# Tuning an antibody Fv against a DUF35 domain-containing protein

Target, a DUF35 domain-containing protein from Pseudomonadota (residues unprefixed): MTNTYDKPLPTIDEYSKGYWALARQHQLSVQVCRHCGHRHFPASPVCPSCLSDVQTWEPVSGRGTLVSWATFHRAYWNAFRDDLPYHVCLIQLDDGPIVVGNFGNGIPDNVKMGMPMKVQFEDVTPDVSLARFVPA

Starting Fv (heavy chain H:, light chain L:, each numbered sequentially): VH: EVQLVQSGAEVKKPGESLKISCKGSGYSSAHLYIGWVRQMPGKGLEWMGIININRGVTRYSPSFQGQVTISADKSITTAYLQWSSLKASDTAMYYCARIEYDFGGFRVLLWGQGTLVTVSS VL: DIVMTQTPLSSPVTLGQPASISCRSSQSLRFFQGINLLSWLQQRPGQPPRLLIYEASNRDSGVPDRFSGSGAGTDFTLKISRVEAEDVGVYYCMQLRKLPYTFGGGTKVEIK

Here is the predicted structure of the unmutated complex.
Amino acid sequence: MTNTYDKPLPTIDEYSKGYWALARQHQLSVQVCRHCGHRHFPASPVCPSCLSDVQTWEPVSGRGTLVSWATFHRAYWNAFRDDLPYHVCLIQLDDGPIVVGNFGNGIPDNVKMGMPMKVQFEDVTPDVSLARFVPA
Amino acid sequence: EVQLVQSGAEVKKPGESLKISCKGSGYSSAHLYIGWVRQMPGKGLEWMGIININRGVTRYSPSFQGQVTISADKSITTAYLQWSSLKASDTAMYYCARIEYDFGGFRVLLWGQGTLVTVSS
Amino acid sequence: DIVMTQTPLSSPVTLGQPASISCRSSQSLRFFQGINLLSWLQQRPGQPPRLLIYEASNRDSGVPDRFSGSGAGTDFTLKISRVEAEDVGVYYCMQLRKLPYTFGGGTKVEIK
């Protein structure tokens, strides 16, 4: 138990199962509204553009550019139960929206705004693979 | 500082039209979702509908579909609730509320001060 | 529509004593990554509603730590650990899982 992934695991449900199914295949995905085509992340029960509740998960390339990042030093000892990362990054995906993620190998030595990034998956259980971002 | 400021109280007669407003101030240019909520005298809260101000798209509660019109003017960050023909049963307090959908949390971020509408025969 | 049922309807409480309010939904409020799309609102007499708790357990900025939310799925609880005079009012749960959004019937907290 403590010798495995010890942070809370995501809940896979009807609305999220498409995302996790693609993640198990190491494919990053975003929600796409069936009514207006708006592409977004994080997941929302309604389309942020047209408020439709008919949305699908669409695979994306997993490539993008680094927009910004932040490091959280003070909470790292008492907040390990949360999935909140020590290093949070914003990635402008080539295929659509800006997403929030974690660096897969910590902050790159040459980190800079605009640098190319790609997704890399961490397989934490047979059912759950977590997206991470590394230099492309 | 983000605020929602509603138009003032209204005293009307049955059959009259009315349009009340909810203006955001201090907003960034982020997505703006405004919901309308009715509270009849001495009663609980009732969801009426929601608008995306930037797109003008609305979703109504079935009970209010066809009974009111929700609209917006994005140039002044204002949402509206209007009746073409008021009834005495429309007497209530009306609140607007900003709904948040981003990764910062799904919540009712803040509420307007309310607009009392009194419709007396 | 998701039906929200609150109990009790009225909660008279001695100053400094705890209060507990229950909210049950007709459908699960769980969403992506296990978050529960349930908010608790406070309405003091003559005031608009105010957000207390979002996503079942997160206190909004400026909300005293005597307020706590718990629960998951269909069953949720708001607790006030030590009721103060300023806590008098009506408390509502509200689901944000599915449009149209819906509220519980309200719980009046009052000092006895």

Every structure and outcome here came from computational prediction rather than measurement.

## Candidate 1

The replacements were R to K at position L:30 and L to I at L:99. L:R30 had only grazed target T11 and D13, while L:L99 rested against V46.

The predicted verdict was inconsequential, so the starting design remained the incumbent. L:K30 made no lasting contact and L:I99 still met V46. Both replacements kept their side chain's character, which probably explained the tie.

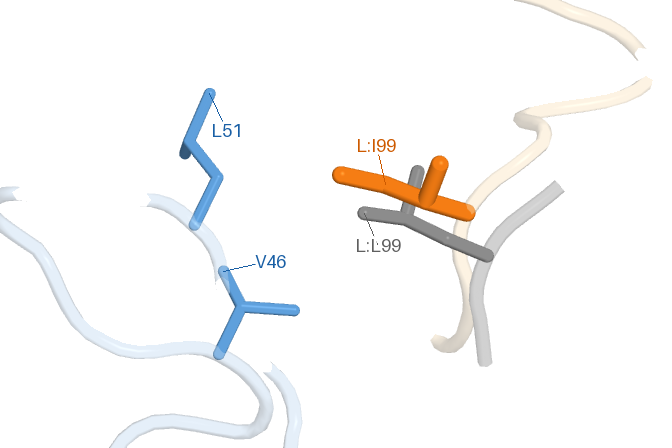
L to I at L:99, with the old side chain gray, the new one orange and target V46 and L51 blue. In every panel, a dashed line is a polar contact in that particular model; the description keeps to bonds found in a majority of the models.

## Candidate 2

A to E at position H:30 came with F to M at H:103. H:A30 had no regular partner, and H:F103 lay against target P42 and V100.

Compared with the incumbent, this binder showed a predicted gain in affinity, and both replacements were kept. H:E30 brushed H38 and H:M103 brushed P42, while H:I50 picked up L51 and L:F32 lost Y19. These modest contacts did not clearly explain the gain.

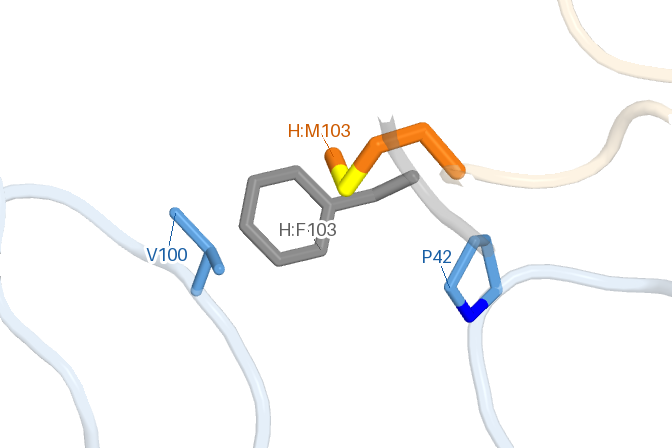
F to M at H:103, beside target P42 and V100.

## Candidate 3

This candidate paired F to E at position L:32 with R to Q at L:97. L:F32 had contacted target S16, P42 and A43, and L:R97 had leaned on Y15.

Modelled binding came out far weaker than the incumbent's. No reliable binding arrangement emerged, so there were no new contacts to interpret and neither replacement could be singled out.

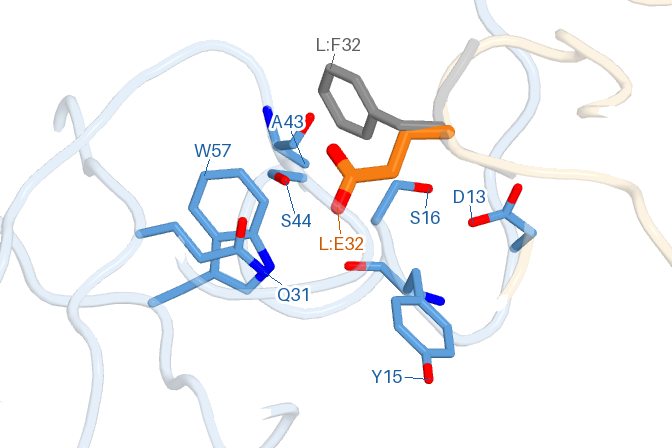
F to E at L:32, laid onto the incumbent's pose near target D13, Y15, S16 and A43.

## Candidate 4

Here H to Y at position H:31 accompanied F to E at L:32. H:H31 had hydrogen-bonded to the target's P48 backbone and touched P48 and S49, while L:F32 met S16, P42 and A43.

The variant showed poorer predicted binding. The pose shifted, and H:Y31 exchanged the backbone bond for one to H38. L:E32 touched S16 and A43 but sat near the similarly negative D13. The lost bond or charge repulsion in this pose may have contributed.

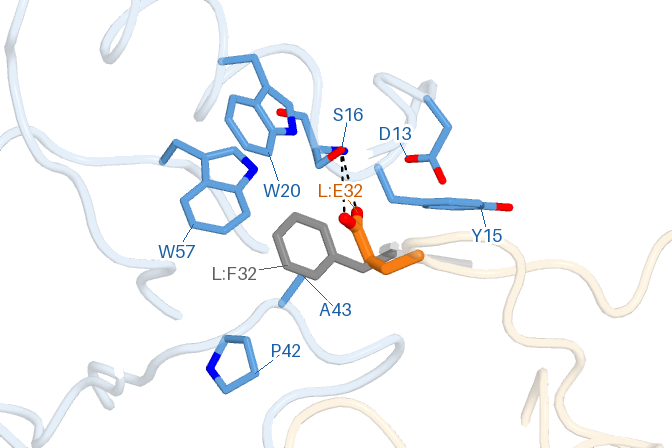
F to E at L:32, with target D13, S16, P42 and A43.

## Candidate 5

The replacements were H to K at position H:31, N to Q at H:52, Y to F at H:101 and G to L at H:104. H:H31 and H:N52 had bonded to the target backbone around P48, H:Y101 had contacted S44 and P48, and H:G104 had skimmed P42, A43 and P45.

Against the incumbent, this set was predicted to lose heavily on binding. No dependable pose was found. Longer side chains may have spoiled the backbone bonds, or leucine may have crowded the glycine's site.

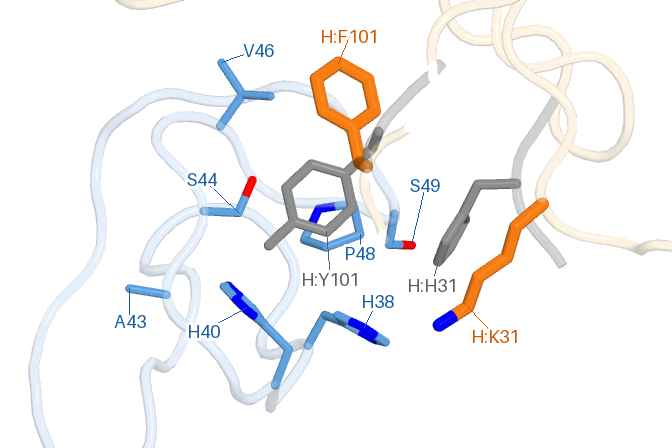
Y to F at H:101 and H to K at H:31, with target H38, S44, P48 and S49.

## Candidate 6

F to E at position L:32 and R to Q at L:97 returned, alongside D to F at H:102 and Y to W at L:101. L:F32 had met target S16, P42 and A43, and L:R97 had met Y15. The other two had no stable contacts.

This mutant's predicted binding was enhanced, making it the incumbent. L:E32 hydrogen-bonded to the backbone and side chain of S16 despite nearby D13, and L:Q97 stayed on Y15. The H:G104 backbone gained a bond to S44, H:F106 exchanged P45 for L51, and L:Q33 reached P10.

Only H:F102 and L:W101 distinguished this design from candidate 3. Neither steadily touched the target, so one or both probably helped by shaping the binding loops.

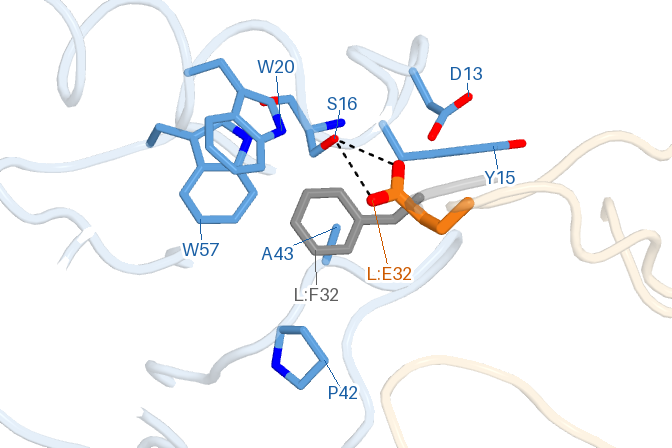
F to E at L:32, among target D13, Y15, S16 and A43.

## Candidate 7

H to Y at position H:31 was combined with M to W at H:103. H:H31 had held the target's P48 backbone, and H:M103 had rested on P42.

The computed verdict was detrimental. H:W103 reached P42 and V100, and H:Y31 bonded to H38. However, both H:31 and H:N52 lost their bonds to P48, and H:I50 left L51. Those losses plausibly outweighed the added aromatic contact.

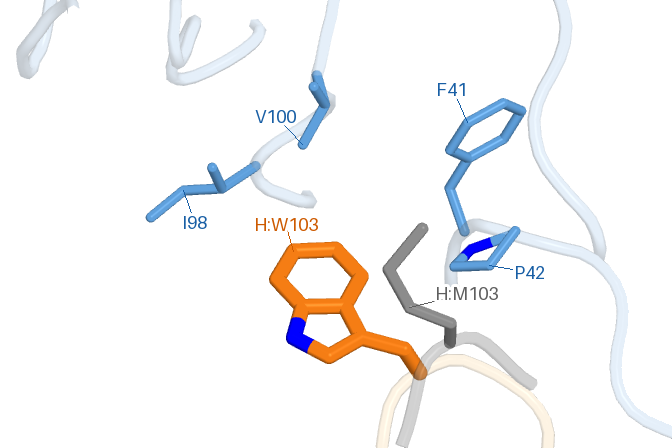
M to W at H:103, with target F41, P42, I98 and V100.

## Candidate 8

H to Y at position H:31 was next paired with Q to R at L:97. The histidine had bonded to the target's P48 backbone, and the glutamine had lain against Y15.

Relative to the incumbent, the binder showed a large predicted loss of affinity. H:Y31 bonded to H38 and L:R97 to Y15, but the bonds from H:31 and H:N52 to P48 disappeared, as did that from H:G104 to S44. The new side-chain bonds apparently could not replace this backbone recognition.

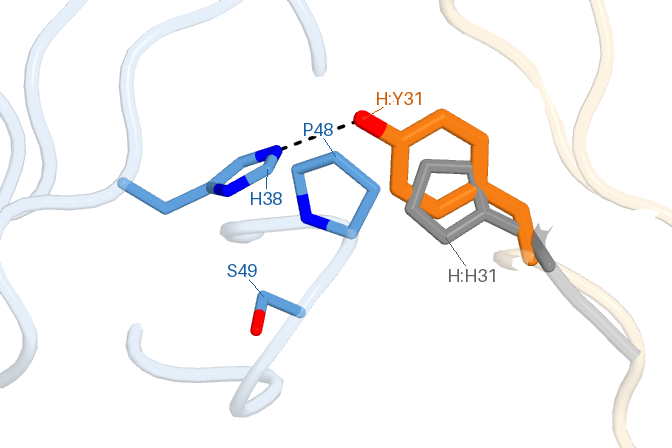
H to Y at H:31, beside target H38, P48 and S49.

## Candidate 9

Q to M at position L:33 came with Q to R at L:97. L:Q33 had touched target P10 and hydrogen-bonded to D13 and the T11 backbone, while L:Q97 contacted Y15.

With this pair, modelled binding came out much weaker. The complex could not be placed reliably. Methionine lacks glutamine's hydrogen-bonding amide, a plausible cause, although the arginine may also have contributed.

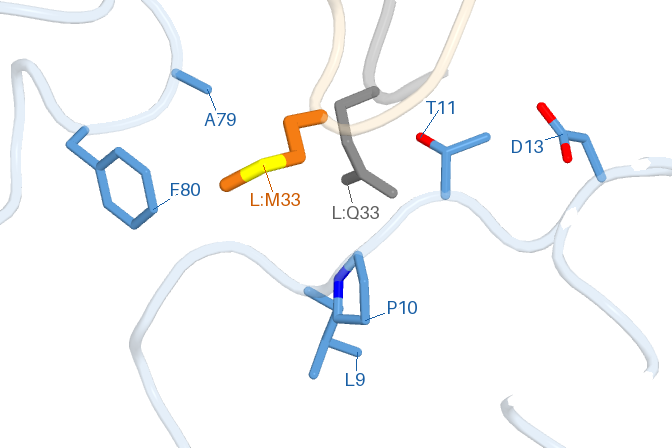
Q to M at L:33, near target P10, T11 and D13.

## Candidate 10

The replacements were E to D at position H:30, I to V at H:50, G to A at H:104 and L to F at L:99. H:E30 had grazed target H38, H:I50 had contacted L51, the H:G104 backbone had bonded to S44, and L:L99 had brushed V46 and L51.

This variant showed poorer computed binding. L:F99 settled against L51, but H:V50 hardly reached it, and H:D30 and H:A104 lacked lasting contacts. H:Y33 gained backbone bonds to S49 and C50, while H:N52 lost its bond to P48. Losing the S44 and P48 bonds may have mattered most.

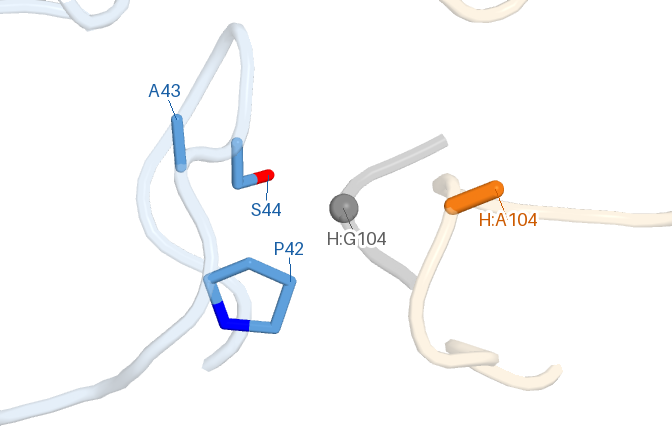
G to A at H:104, with target P42, A43 and S44.

## Candidate 11

This candidate carried V to M at position H:57, Y to W at H:101, E to H at L:32 and L to W at L:99. H:V57 had touched target C50, and H:Y101 had touched S44 and P48. L:E32 had bonded to S16, while L:L99 skimmed V46 and L51.

It was predicted to lose to the incumbent on binding by a wide margin. H:M57 added S49 and H:W101 added H40 and a bond to S44, but L:W99 found no regular partner. L:H32 made only glancing contacts, and L:Q33 lost bonds to T11 and D13, suggesting that the light chain's grip had loosened.

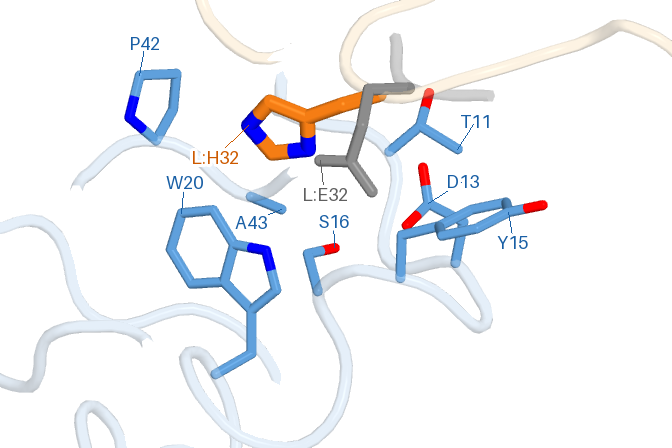
E to H at L:32, with target T11, D13, S16 and W20.

## Candidate 12

G to T at position H:105 was paired with L to T at L:96. Neither original residue had consistently touched the target.

The mutant's computed binding was enhanced, and it became the incumbent. Neither threonine made steady contact either, but L:E32 now lay against Y15 and bonded to its backbone. An indirect effect on loop shape seemed likely, though the two contributions could not be separated.

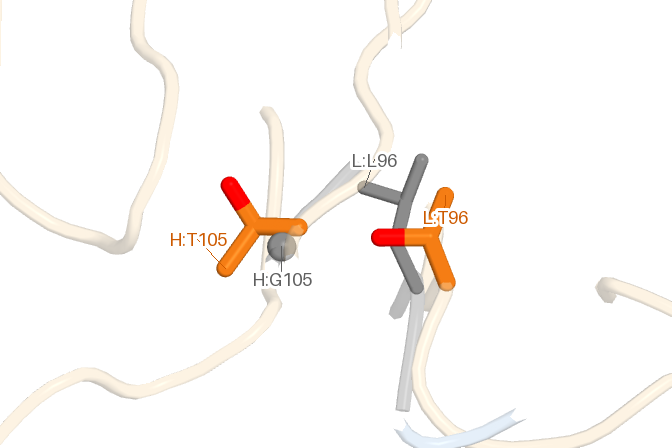
L to T at L:96 and G to T at H:105, with no target residue close enough to draw.

## Candidate 13

F to R at position H:106 came with L to Q at L:99. H:F106 had pressed against target V46 and L51, both lightly touched by L:L99.

The predicted verdict was strongly detrimental. No credible pose remained. Offering charged and polar side chains to a hydrophobic patch was the probable cause.

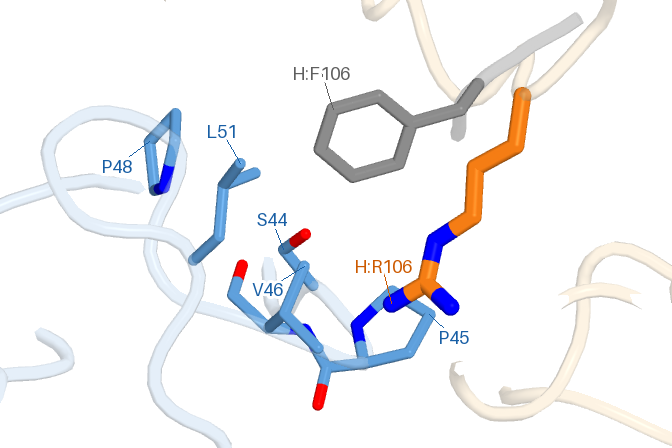
F to R at H:106, laid onto the incumbent's pose near target V46, P48 and L51.

## Candidate 14

The replacements were Y to A at position H:33 and Q to W at L:97. H:Y33 had bonded to the target's P48 backbone and contacted P48 and L51, while L:Q97 met Y15.

Compared with the incumbent, this binder showed a predicted loss of affinity. L:W97 retained Y15, but H:A33 fell out of contact and H:H31 also lost its P48 bond. Removing tyrosine's ring and hydroxyl was the likelier explanation.

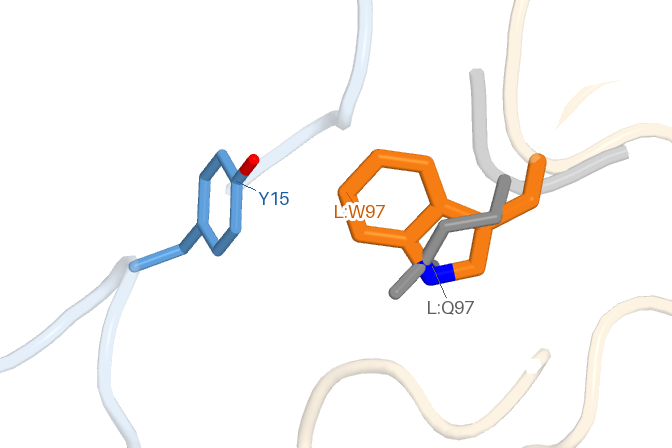
Q to W at L:97, beside target Y15.

## Candidate 15

I to T at position H:50 accompanied Q to G at L:97. The old side chains had rested on target L51 and Y15, respectively.

Predicted binding came out weaker than the incumbent's. H:T50 still met L51, now joined by L:L99, but L:G97 only grazed Y15 and P45. Uncovering Y15 or placing a hydroxyl beside L51 could have accounted for the drop.

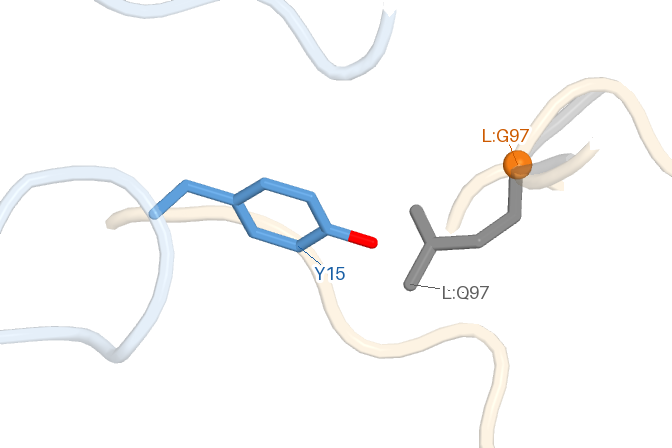
Q to G at L:97, beside target Y15.

## Candidate 16

This set comprised Y to W at position H:33, R to K at H:59, F to H at H:106 and E to D at L:32. All three heavy-chain residues had contacted target L51, with H:Y33 also on P48 and H:F106 on V46. L:E32 had bonded to Y15 and S16.

The variant showed far poorer predicted binding. H:W33 kept the P48 bond and H:K59 kept L51, but H:H106 merely brushed the hydrophobic patch. L:D32 bonded to the S16 side chain but missed the Y15 and S16 backbone. A more polar ring and a shorter acid were plausible causes.

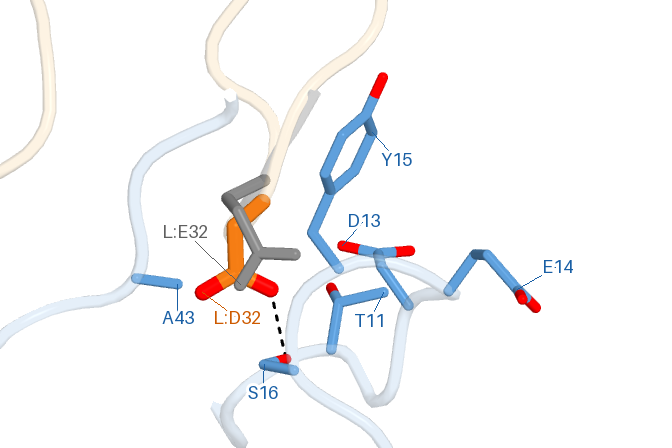
E to D at L:32, with target D13, Y15, S16 and A43.

## What the predictions favored

Candidate 12, which also carried the replacements from candidates 2 and 6, was best overall. It was predicted to bind far better than the start, with moderate confidence in its interface.

Its sequence: VH: EVQLVQSGAEVKKPGESLKISCKGSGYSSEHLYIGWVRQMPGKGLEWMGIININRGVTRYSPSFQGQVTISADKSITTAYLQWSSLKASDTAMYYCARIEYFMGTFRVLLWGQGTLVTVSS VL: DIVMTQTPLSSPVTLGQPASISCRSSQSLRFEQGINLLSWLQQRPGQPPRLLIYEASNRDSGVPDRFSGSGAGTDFTLKISRVEAEDVGVYYCMQTQKLPWTFGGGTKVEIK

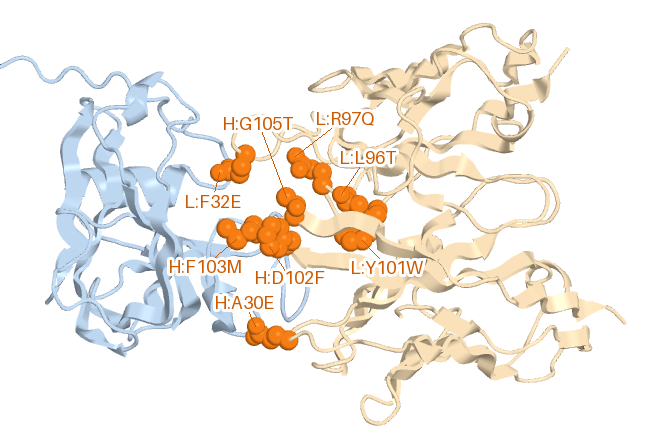
The final complex, with the target pale blue, the binder pale orange and side chains differing from the start as orange spheres.

Along the target's P42 to L51 loop, the predictions favored backbone hydrogen bonds from H:H31, H:Y33 and H:N52, with H:R55 bonding to S49 and a small H:G104 beside S44. Nonpolar or aromatic side chains covered the rest: H:F106 on V46 and L51, H:I50 on L51, H:V57 on C50, H:M103 on P42, and H:Y101 and L:F31 around S44.

Along P10 to S16, they favored polar side chains long enough to reach the backbone, namely L:E32 and L:Q33, plus L:Q97 against Y15. The glutamate appeared in an improved design only once H:F102 and L:W101 accompanied it, so residues outside the contact surface mattered too.

Although no replacement was tested alone, the predictions argued against tyrosine at H:31, polar residues at H:106, shrinking H:33 or H:50, enlarging H:104 and restoring arginine at L:97. Extra contacts generally failed to compensate when established backbone bonds were lost.